# Designing a Nanobody Against a Hemerythrin Family Protein

The target is a hemerythrin family protein from a Rhodospirillales bacterium, and the binder is a nanobody.

Target sequence: MALIIWDQAYSVGIKALDADHIVIASLINHVDDAKQAATDEATVGSILSALIAYAGTHFRREERMMIDAGYADVERHREEHRLLEEQLVELHEAYARTPDPNLSQEIMELLRFWLVEHILKVDRRYVPSLRAAGLR

Starting nanobody: EVQLVESGGGLVQPGGSLRLSCAASGYTFSLSNMGWYRQAPGKGREFVAAIVFYGSTDYADSVKGRFTISRDNSKNTVYLQMNSLRAEDTAVYYCAASLSWRYNFSYWGQGTQVTVSS

A model of the two together, with the target as the first chain:
Amino acid sequence: MALIIWDQAYSVGIKALDADHIVIASLINHVDDAKQAATDEATVGSILSALIAYAGTHFRREERMMIDAGYADVERHREEHRLLEEQLVELHEAYARTPDPNLSQEIMELLRFWLVEHILKVDRRYVPSLRAAGLR
Amino acid sequence: EVQLVESGGGLVQPGGSLRLSCAASGYTFSLSNMGWYRQAPGKGREFVAAIVFYGSTDYADSVKGRFTISRDNSKNTVYLQMNSLRAEDTAVYYCAASLSWRYNFSYWGQGTQVTVSS
């Protein structure tokens, strides 16, 4: 069973950003599947590295759109991305040094927080500004 | 201005329970890492428990299995449930907050006294 089942409630109504969010949710589900299948630690770590790199790329795309649209709270939003990214990198580095089911579980908790709290509650705040700038 | 206000301290018998609360204001609580520290007379301040904003927790070995940290983002409050209390748990308990990496706590409450005595 997938850890995250994509639902229309997750959509922010901006095509490129929705596509990024769907890819991230799929990658989160891949990590969960690899953990449950008892896949070797190098493979789990590789999927985590890909997910973290993709999330960083997504954050930069989202920030550029917010800046170009003149979203007034963009700097606070960028700080939230920075905090999330720093936690992911630190946890991933700790996991790579000492693979530990508690560390991989903590990474999954952070990823689910990002999806639930950040996308559903924080990302929606920029939608009026992006739409006013013509983004769909 | 960041403010942290602890409550729930008091006098309790060994083996008893107590729940501390820390009400936070002046910042975005849901993205803060929160912690509890304690200081017994004549000793340095020691780590008790912490919870990061996405829910992961850490505990000092001396309190594992007896203390539980939790948070309620809707009330901007972090809690410390203390069970099976011992005399050595007697201390002033401080709430701490960080808006940066985990345990880089920059904000502190005034403290609440917990006394475990028969």
């Amino acid at each position: 069973m997938a850890l995250i089942i994509w639902d229309q409630a997750y959509s922010v109504g901006i095509k490129a950003l929705d596509a990024d969010h769907i890819v991230i949710a799929s990658l989160i589900n891949h990590v969960d599947d690899a953990k449950q299948a008892a896949t070797d630690e190098a493979t789990v770590g590789s999927i985590l590295s890909a997910l973290i790199a993709y999330a960083g790329t997504h954050f930069r795309r989202e920030e550029r759109m917010m800046i170009d649209a003149g979203y007034a709270d963009v700097e606070r939003h960028r700080e939230e991305h920075r905090l999330l990214e720093e936690q992911l990198v630190e946890l991933h580095e700790a996991y790579a040094r000492t693979p530990d089911p508690n560390l991989s579980q903590e990474i999954m908790e952070l990823l689910r927080f990002w999806l639930v709290e950040h996308i559903l509650k924080v990302d929606r705040r920029y939608v009026p500004s992006l739409r006013a700038a013509g983004l769909r | 201005e960041v403010q942290l206000v602890e409550s729930g301290g008091g006098l309790v018998q060994p083996g008893g329970s107590l729940r501390l609360s820390c009400a936070a204001s002046g910042y975005t609580f849901s993205l803060s890492n929160m912690g509890w520290y304690r200081q017994a007379p004549g000793k340095g301040r020691e780590f008790v428990a912490a919870i990061v904003f996405y829910g992961s927790t850490d505990y000092a070995d001396s309190v594992k299995g007896r203390f539980t940290i939790s948070r309620d983002n809707s009330k901007n409050t972090v809690y410390l449930q203390m069970n099976s209390l011992r005399a050595e748990d007697t201390a002033v308990y401080y709430c701490a907050a960080s808006l940066s990496w985990r345990y880089n706590f920059s904000y502190w409450g005034q403290g609440t006294q917990v006394t475990v005595s028969s």

Residues are numbered sequentially along each chain, not by an antibody scheme. Structures and binding effects alike are computed, not measured, and either could be mistaken.

The site lies on target helices. Leucines L83, L84, L91 and L110, together with F113, offer greasy surface. Around them sit the acids E79, E80, E90, E106 and E109, plus R76 and the polar Q87. The nanobody meets this surface with its three variable loops, CDR1, CDR2 and CDR3. In the starting model, binder F53 and Y54 cover much of the greasy part, while binder R102 forms a salt bridge with target E106.

Each design below changes several binder residues in the current lead, the best design so far. A design that is predicted to improve on the lead replaces it; otherwise the lead stays.

## 1. T28I, S30T, Y54W

This design makes two swaps in CDR1, T28I and S30T, and one in CDR2, Y54W. Together they are predicted to be advantageous, and the design becomes the current lead. T28 hydrogen-bonds to target R76; I28 gives that up and instead lies against R76, E79, E80 and L83. W54 keeps Y54's contacts, including the hydrogen bond to E106, with a larger aromatic surface. Residue 30 stays at the fringe, near F113. The likeliest reason for the gain is more buried greasy surface, though the three swaps can't be separated.

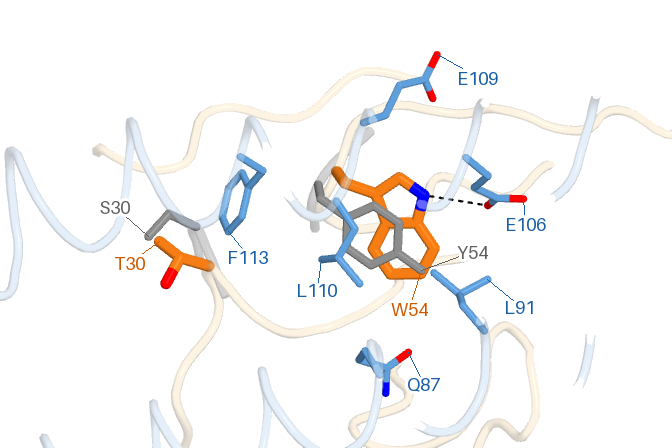
Y54W and S30T beside target residues Q87, L91, E106, E109, L110 and F113, with the old side chains gray, the new ones orange and the target's blue. Here and below, any dashes link polar atoms that lie close in one sampled model; a bond that most other predictions lack is treated as absent in the text.

## 2. S100H, W101V, R102S

All three swaps fall in CDR3: S100H, W101V and R102S. The design is predicted to bind more tightly than the lead and takes its place. H100 now hydrogen-bonds to target E90 through its side chain and rests against it. V101 touches Q87, E90 and L91, and its backbone hydrogen-bonds to E90. S102 gives up R102's salt bridge with E106, but binder S56 now hydrogen-bonds to that same acid. Nearby, N33 and the backbone of L31 both gain hydrogen bonds to Q87. A plausible reading is that the new polar contacts outweigh the lost salt bridge.

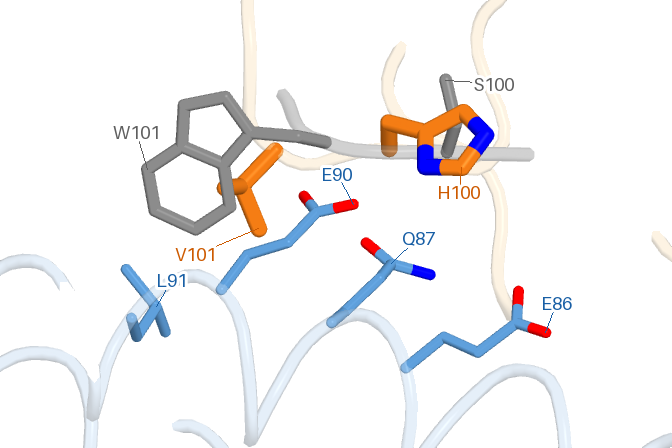
W101V and S100H beside target residues E86, Q87, E90 and L91.

## 3. I28M, F53V, V101L

Here one greasy residue replaces another in each loop: I28M in CDR1, F53V in CDR2 and V101L in CDR3. The combination is predicted to be badly damaging, so the lead stays. In the lead, F53 lies over target L84, Q87, L110 and F113, while I28 and V101 cover neighboring surface. The model finds no placement for the new design that can be trusted, so its contacts can't be compared. Valine is smaller than phenylalanine and has no ring, which may leave L110 and F113 poorly covered.

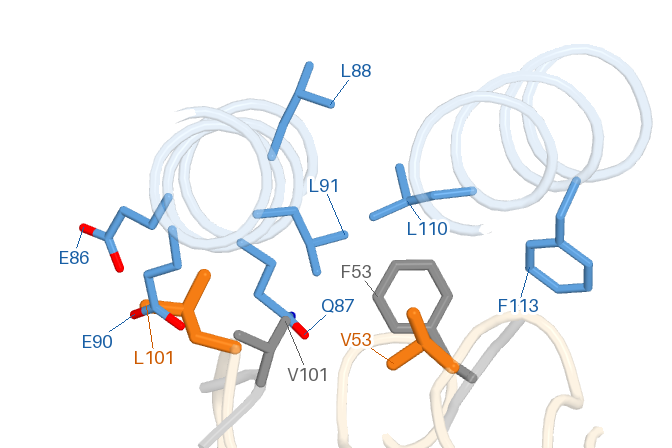
V101L and F53V, laid onto the earlier design's pose, beside target residues E86, Q87, L88, E90, L91, L110 and F113.

## 4. F53P, L99Q, V101R

F53P changes CDR2, while L99Q and V101R change CDR3. The design is predicted to bind far more weakly, and the lead is unchanged. Three contact points are disturbed at once: F53 on the greasy patch, L99 against target L83 with a backbone hydrogen bond to Q87, and V101 beside Q87, E90 and L91. An arginine near E90 might look attractive on charge alone, yet the modelled binding mode is not recovered. Proline lacks phenylalanine's aromatic surface, a likely part of the problem, but the blame can't be divided.

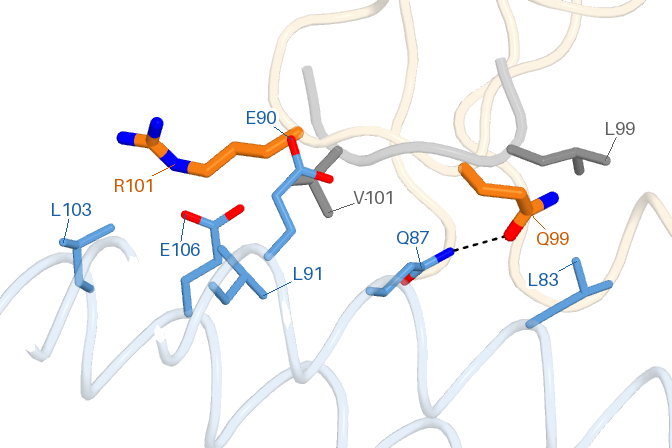
V101R and L99Q beside target residues L83, Q87, E90, L91, L103 and E106.

## 5. H100F, V101T

Two neighbors in CDR3 change, H100F and V101T. Predicted binding drops sharply, and the lead holds. H100 hydrogen-bonds to target E90, something a phenylalanine side chain cannot do. V101 offers a greasy side chain to L91 and its surroundings, where threonine is more polar. The prediction gives no dependable position for either new residue. The pair may simply put grease beside the acid and polarity beside the leucine.

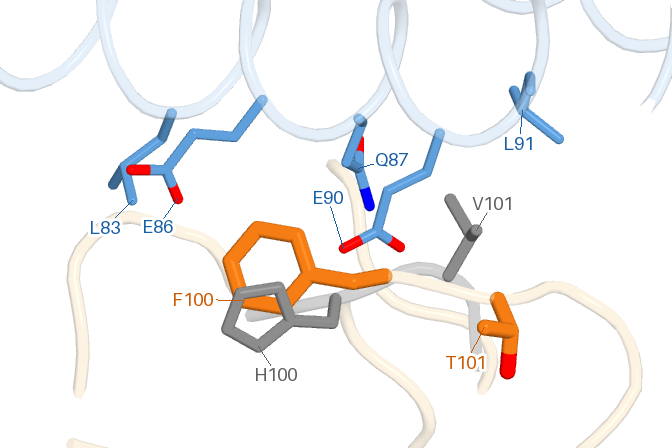
H100F and V101T beside target residues L83, E86, Q87, E90 and L91.

## 6. L31V, L99Q

L31V trims a CDR1 side chain, and L99Q makes a CDR3 side chain polar. The pair is predicted to be strongly damaging, so neither swap is carried forward. In the lead, L31 lies against target E80 and L83, L99 also touches L83, and both backbones hydrogen-bond to Q87. The new arrangement can't be modelled with any confidence. Both swaps reduce the greasy surface facing L83, which may be the cause, but this design can't say which matters more.

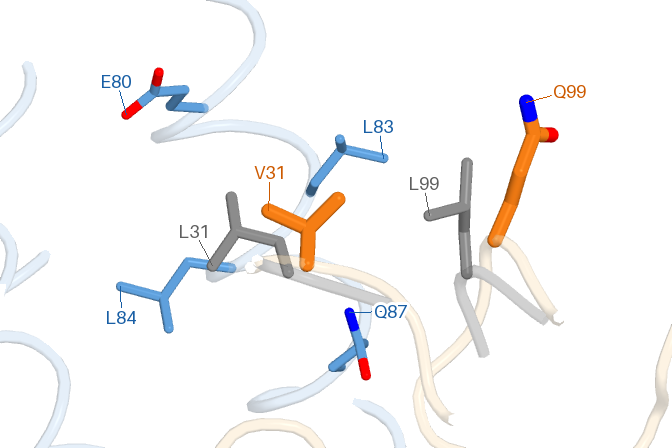
L31V and L99Q, laid onto the earlier design's pose, beside target residues E80, L83, L84 and Q87.

## 7. L31Y, W54I, H100F

One swap lands in each loop: L31Y, W54I and H100F. Together they are predicted to weaken binding severely, and the lead remains. W54 spans target L91, E109, L110 and F113 while hydrogen-bonding to E106. Isoleucine is greasy but has neither the ring surface nor a side chain able to form that bond. H100F again removes a polar partner for E90. The predicted pose is too uncertain to show what Y31 does, so its share of the loss is unknown.

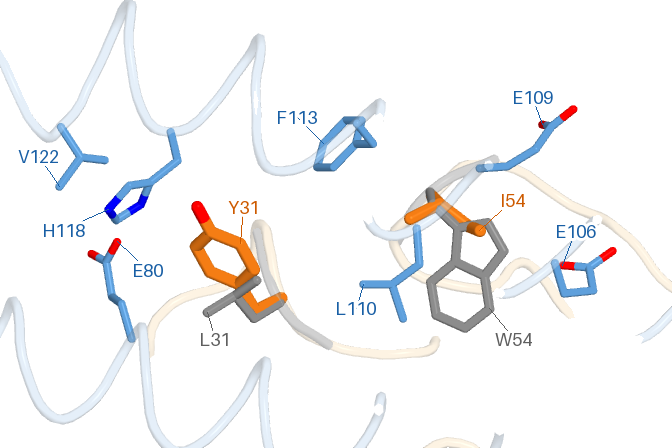
L31Y and W54I, laid onto the earlier design's pose, beside target residues E80, E106, E109, L110, F113, H118 and V122.

## 8. N33H, W54V, H100K

The swaps are N33H in CDR1, W54V in CDR2 and H100K in CDR3. The outcome is again a large predicted loss, with the lead untouched. N33 hydrogen-bonds to target Q87, W54 covers the greasy patch and bonds to E106, and H100 bonds to E90. Lysine could attract E90 by charge, but the design as a whole has no reliable modelled interface. Valine is much smaller than tryptophan and cannot replace its hydrogen bond, so W54V is a reasonable suspect, though not an isolated one.

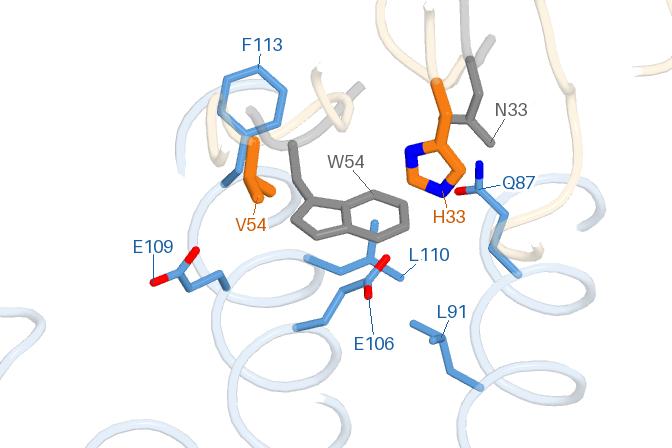
W54V and N33H beside target residues Q87, L91, E106, E109, L110 and F113.

## 9. L31P, N33D

Both swaps are in CDR1, L31P and N33D. They are predicted to be highly damaging together, and the lead stays in place. L31 and N33 both serve target Q87, the first through its backbone and the second through its side chain. Proline has no backbone N–H to offer for hydrogen bonding, and aspartate brings negative charge to a surface already rich in acids. Either could explain the loss, but the model doesn't resolve the altered loop against the target.

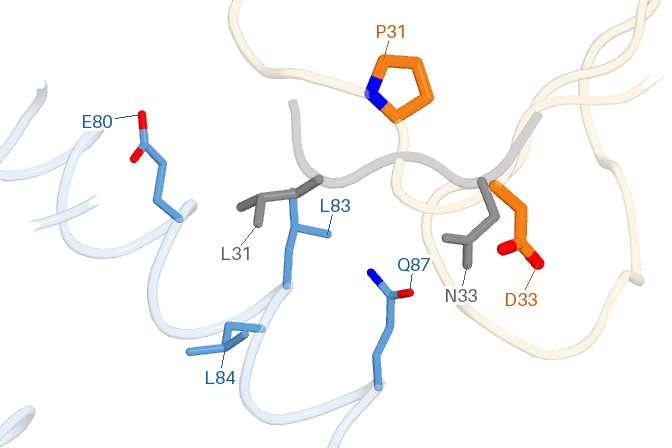
L31P and N33D, laid onto the earlier design's pose, beside target residues E80, L83, L84 and Q87.

## 10. I28K, L31S, V52Y

I28K and L31S alter CDR1, and V52Y alters CDR2. Binding is predicted to be far weaker, so the lead carries on. I28 and L31 both present grease to target L83; lysine is charged and serine is small and polar. Lysine's charge might suit E79 and E80, but it would also sit near the like-charged R76. V52 has no lasting target contact in the lead, so the contacts don't reveal what tyrosine does there. The likeliest reason is the loss of greasy cover over L83.

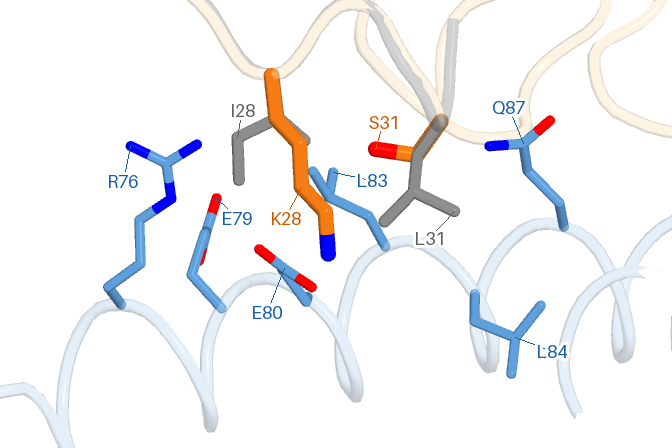
I28K and L31S, laid onto the earlier design's pose, beside target residues R76, E79, E80, L83, L84 and Q87.

## 11. M34E, L99Q

M34E changes CDR1, and L99Q returns in CDR3. This pair is predicted to be advantageous, and it becomes the current lead. Q99 still lies against target L83 but loses the backbone hydrogen bond to Q87 that L99 had. Residue 34 has no steady target contact before or after. The contacts therefore don't explain the gain. What the design does show is that Q99 can be accommodated, so its presence alone need not account for the losses in designs 4 and 6.

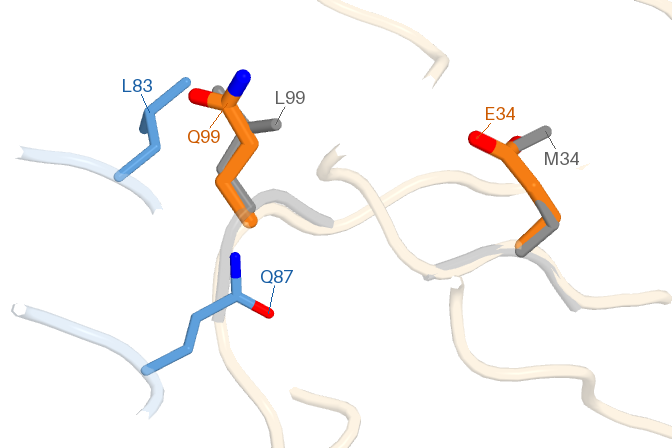
L99Q and M34E beside target residues L83 and Q87.

## 12. I28Q, V101P

I28Q alters CDR1 and V101P alters CDR3. Against the new lead, the pair is predicted to be severely damaging and is dropped. I28 touches target R76, E79, E80 and L83, where glutamine would be more polar. V101 uses its backbone to hydrogen-bond to E90, and proline lacks the N–H that such a bond may need. No convincing pose emerges, so these remain two plausible causes rather than a demonstrated one.

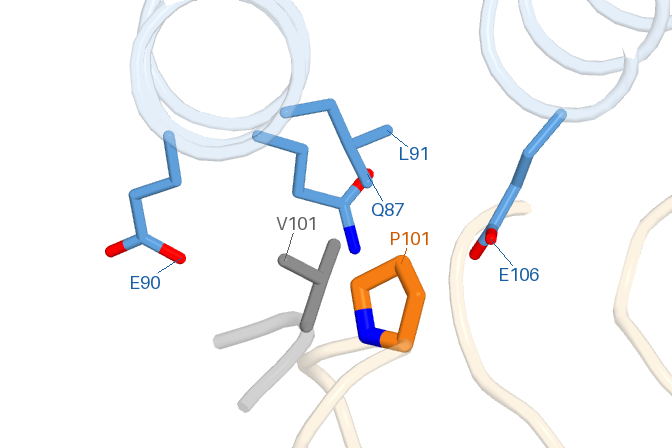
V101P beside target residues Q87, E90, L91 and E106.

## 13. I28V, S56L, V101L

I28V, S56L and V101L change one position in each loop. The design is predicted to bind much more weakly, leaving the lead as it was. This time the altered contacts are visible. V28 keeps target E80 and L83 but loses R76 and E79. L56 touches E106 without S56's hydrogen bond, and W54's bond to E106 disappears too. L101 keeps its backbone bond to E90 but no longer touches Q87. The clearest inference is that E106 is left without its polar partners.

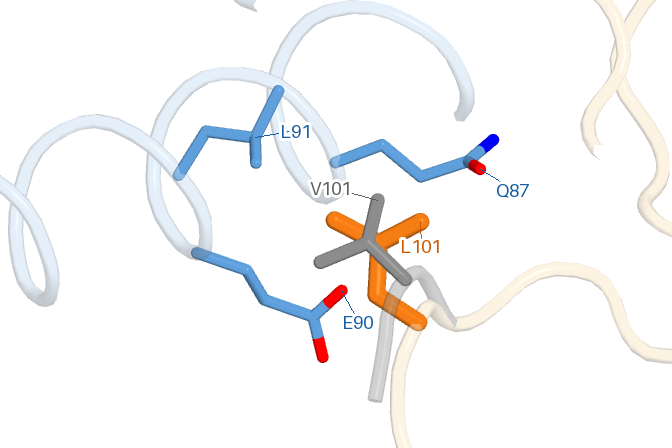
V101L beside target residues Q87, E90 and L91.

## 14. I28V, F53L

I28V appears again, now with F53L in CDR2. Predicted binding falls steeply, and the lead is kept. V28 makes the same reduced contacts as before. L53 stays on target L110 and F113 but leaves L84 and Q87. Nearby, W54 and S56 both lose their hydrogen bonds to E106, although W54 still touches that residue. Leucine is greasy but lacks phenylalanine's aromatic ring, so poorer coverage is a fair explanation, with I28V a possible contributor.

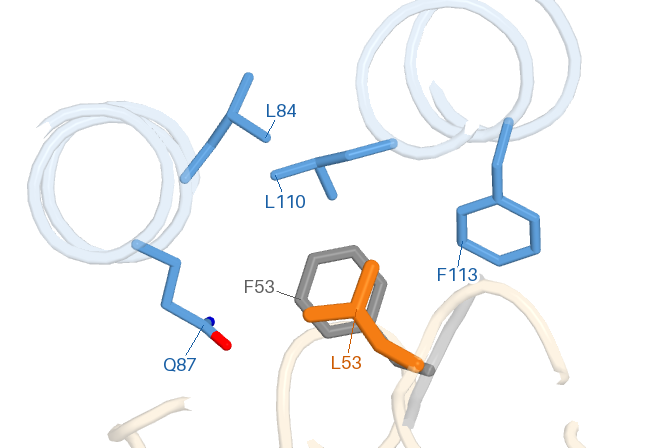
F53L beside target residues L84, Q87, L110 and F113.

## 15. I28H, F53Y, S102D

The swaps are I28H in CDR1, F53Y in CDR2 and S102D in CDR3. Together they are predicted to be very damaging, and the lead does not change. Tyrosine keeps an aromatic ring but adds a polar group where F53 meets target L84, L110 and F113. S102 sits only at the edge of E90, and aspartate there would place negative charge near negative charge. That repulsion is one possible reason, but the interface is not modelled clearly enough to rank the three.

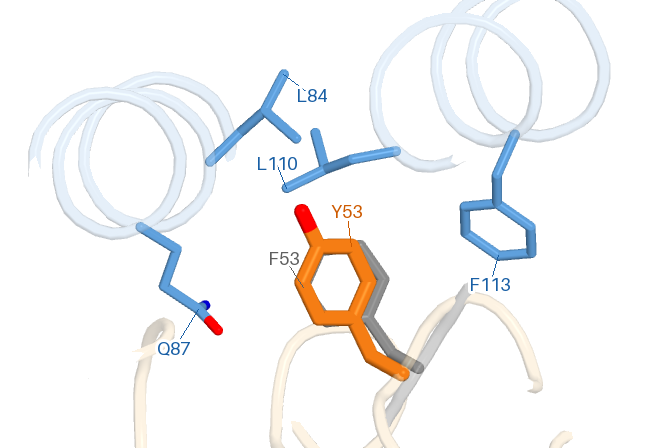
F53Y, laid onto the earlier design's pose, beside target residues L84, Q87, L110 and F113.

## 16. W54Y, H100N

W54Y restores the starting residue in CDR2, and H100N changes CDR3. The pair is predicted to be strongly damaging, so W54 and H100 stay. Y54 still hydrogen-bonds to target E106 and covers E109, L110 and F113, but it loses L91. N100 has only marginal contact with Q87 and E90, without H100's hydrogen bond. S102's backbone gains a bond to E90, evidently not enough to compensate. The smaller side chains probably leave a thinner interface.

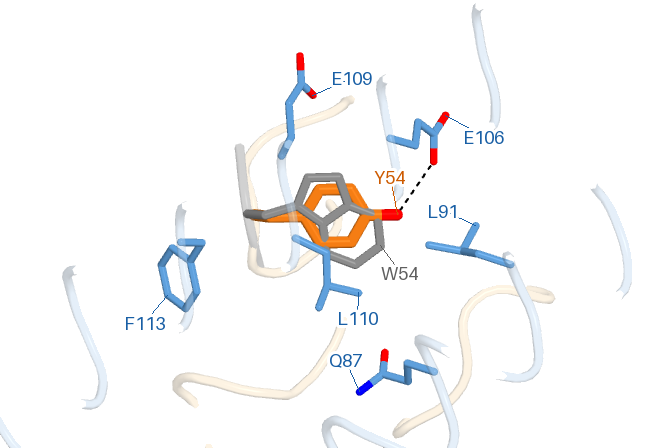
W54Y beside target residues Q87, L91, E106, E109, L110 and F113.

## 17. I28T, W54Y, V101W

Each swap puts back a starting residue: I28T, W54Y and V101W. The design is predicted to bind far more weakly than the lead, which stands. I28 and W54 supply greasy surface that threonine and tyrosine offer less of, while V101 fits beside target Q87, E90 and L91. Tryptophan is much bulkier than valine and may not suit the reshaped CDR3. With no trustworthy pose, the individual effects stay unknown.

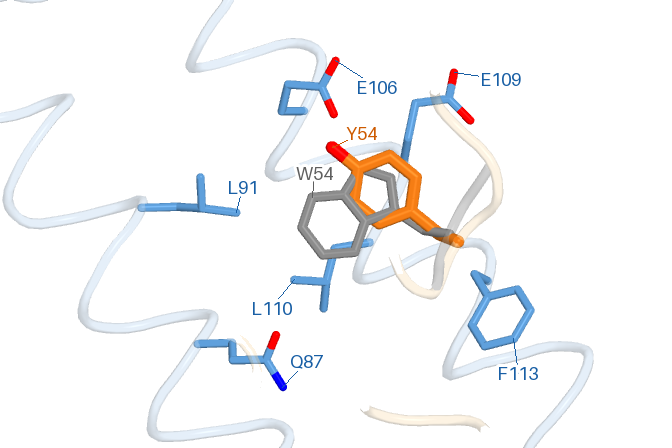
W54Y, laid onto the earlier design's pose, beside target residues Q87, L91, E106, E109, L110 and F113.

## The overall best

The best design is the one from design 11, carrying T28I, S30T, M34E, Y54W, L99Q, S100H, W101V and R102S. It is predicted to bind far more tightly than the start, with moderate confidence in its modelled interface.

Final nanobody: EVQLVESGGGLVQPGGSLRLSCAASGYIFTLSNEGWYRQAPGKGREFVAAIVFWGSTDYADSVKGRFTISRDNSKNTVYLQMNSLRAEDTAVYYCAASQHVSYNFSYWGQGTQVTVSS

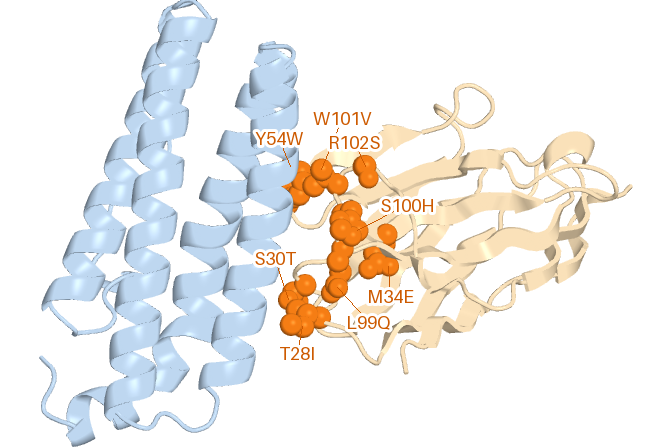
The whole final complex, with the target pale blue, the binder pale orange and the side chains that differ from the start shown as orange spheres.

## What this target wants from a binder

The predictions favor a greasy center with well-placed polar contacts around it. Every design changed more than one residue, so these lessons describe patterns, not proven single effects.

In CDR2, keep F53 on target L84, Q87, L110 and F113; valine, proline, leucine and tyrosine all appear only in designs that lose. Keep W54 beside it, since it pairs a broad aromatic surface with a hydrogen bond to E106. S56 supports that same acid, and a greasy side chain there gives the bond up.

In CDR1, isoleucine at 28 and leucine at 31 suit the surface around L83. No replacement tried at either, whether polar, charged or greasy, appears in a winning design once these are in place. N33 is worth keeping for its bond to Q87.

In CDR3, H100 and V101 both serve E90, by side chain and by backbone respectively, and V101 also meets L91. Q99 is acceptable against L83, and M34E came with it, for reasons the contacts don't show.

Avoid trading aromatic surface for small side chains, and avoid adding acids beside the target's glutamates. Be wary, too, of relying on positive charge alone: lysine or arginine at 28, 100 or 101 never appears in a design predicted to improve.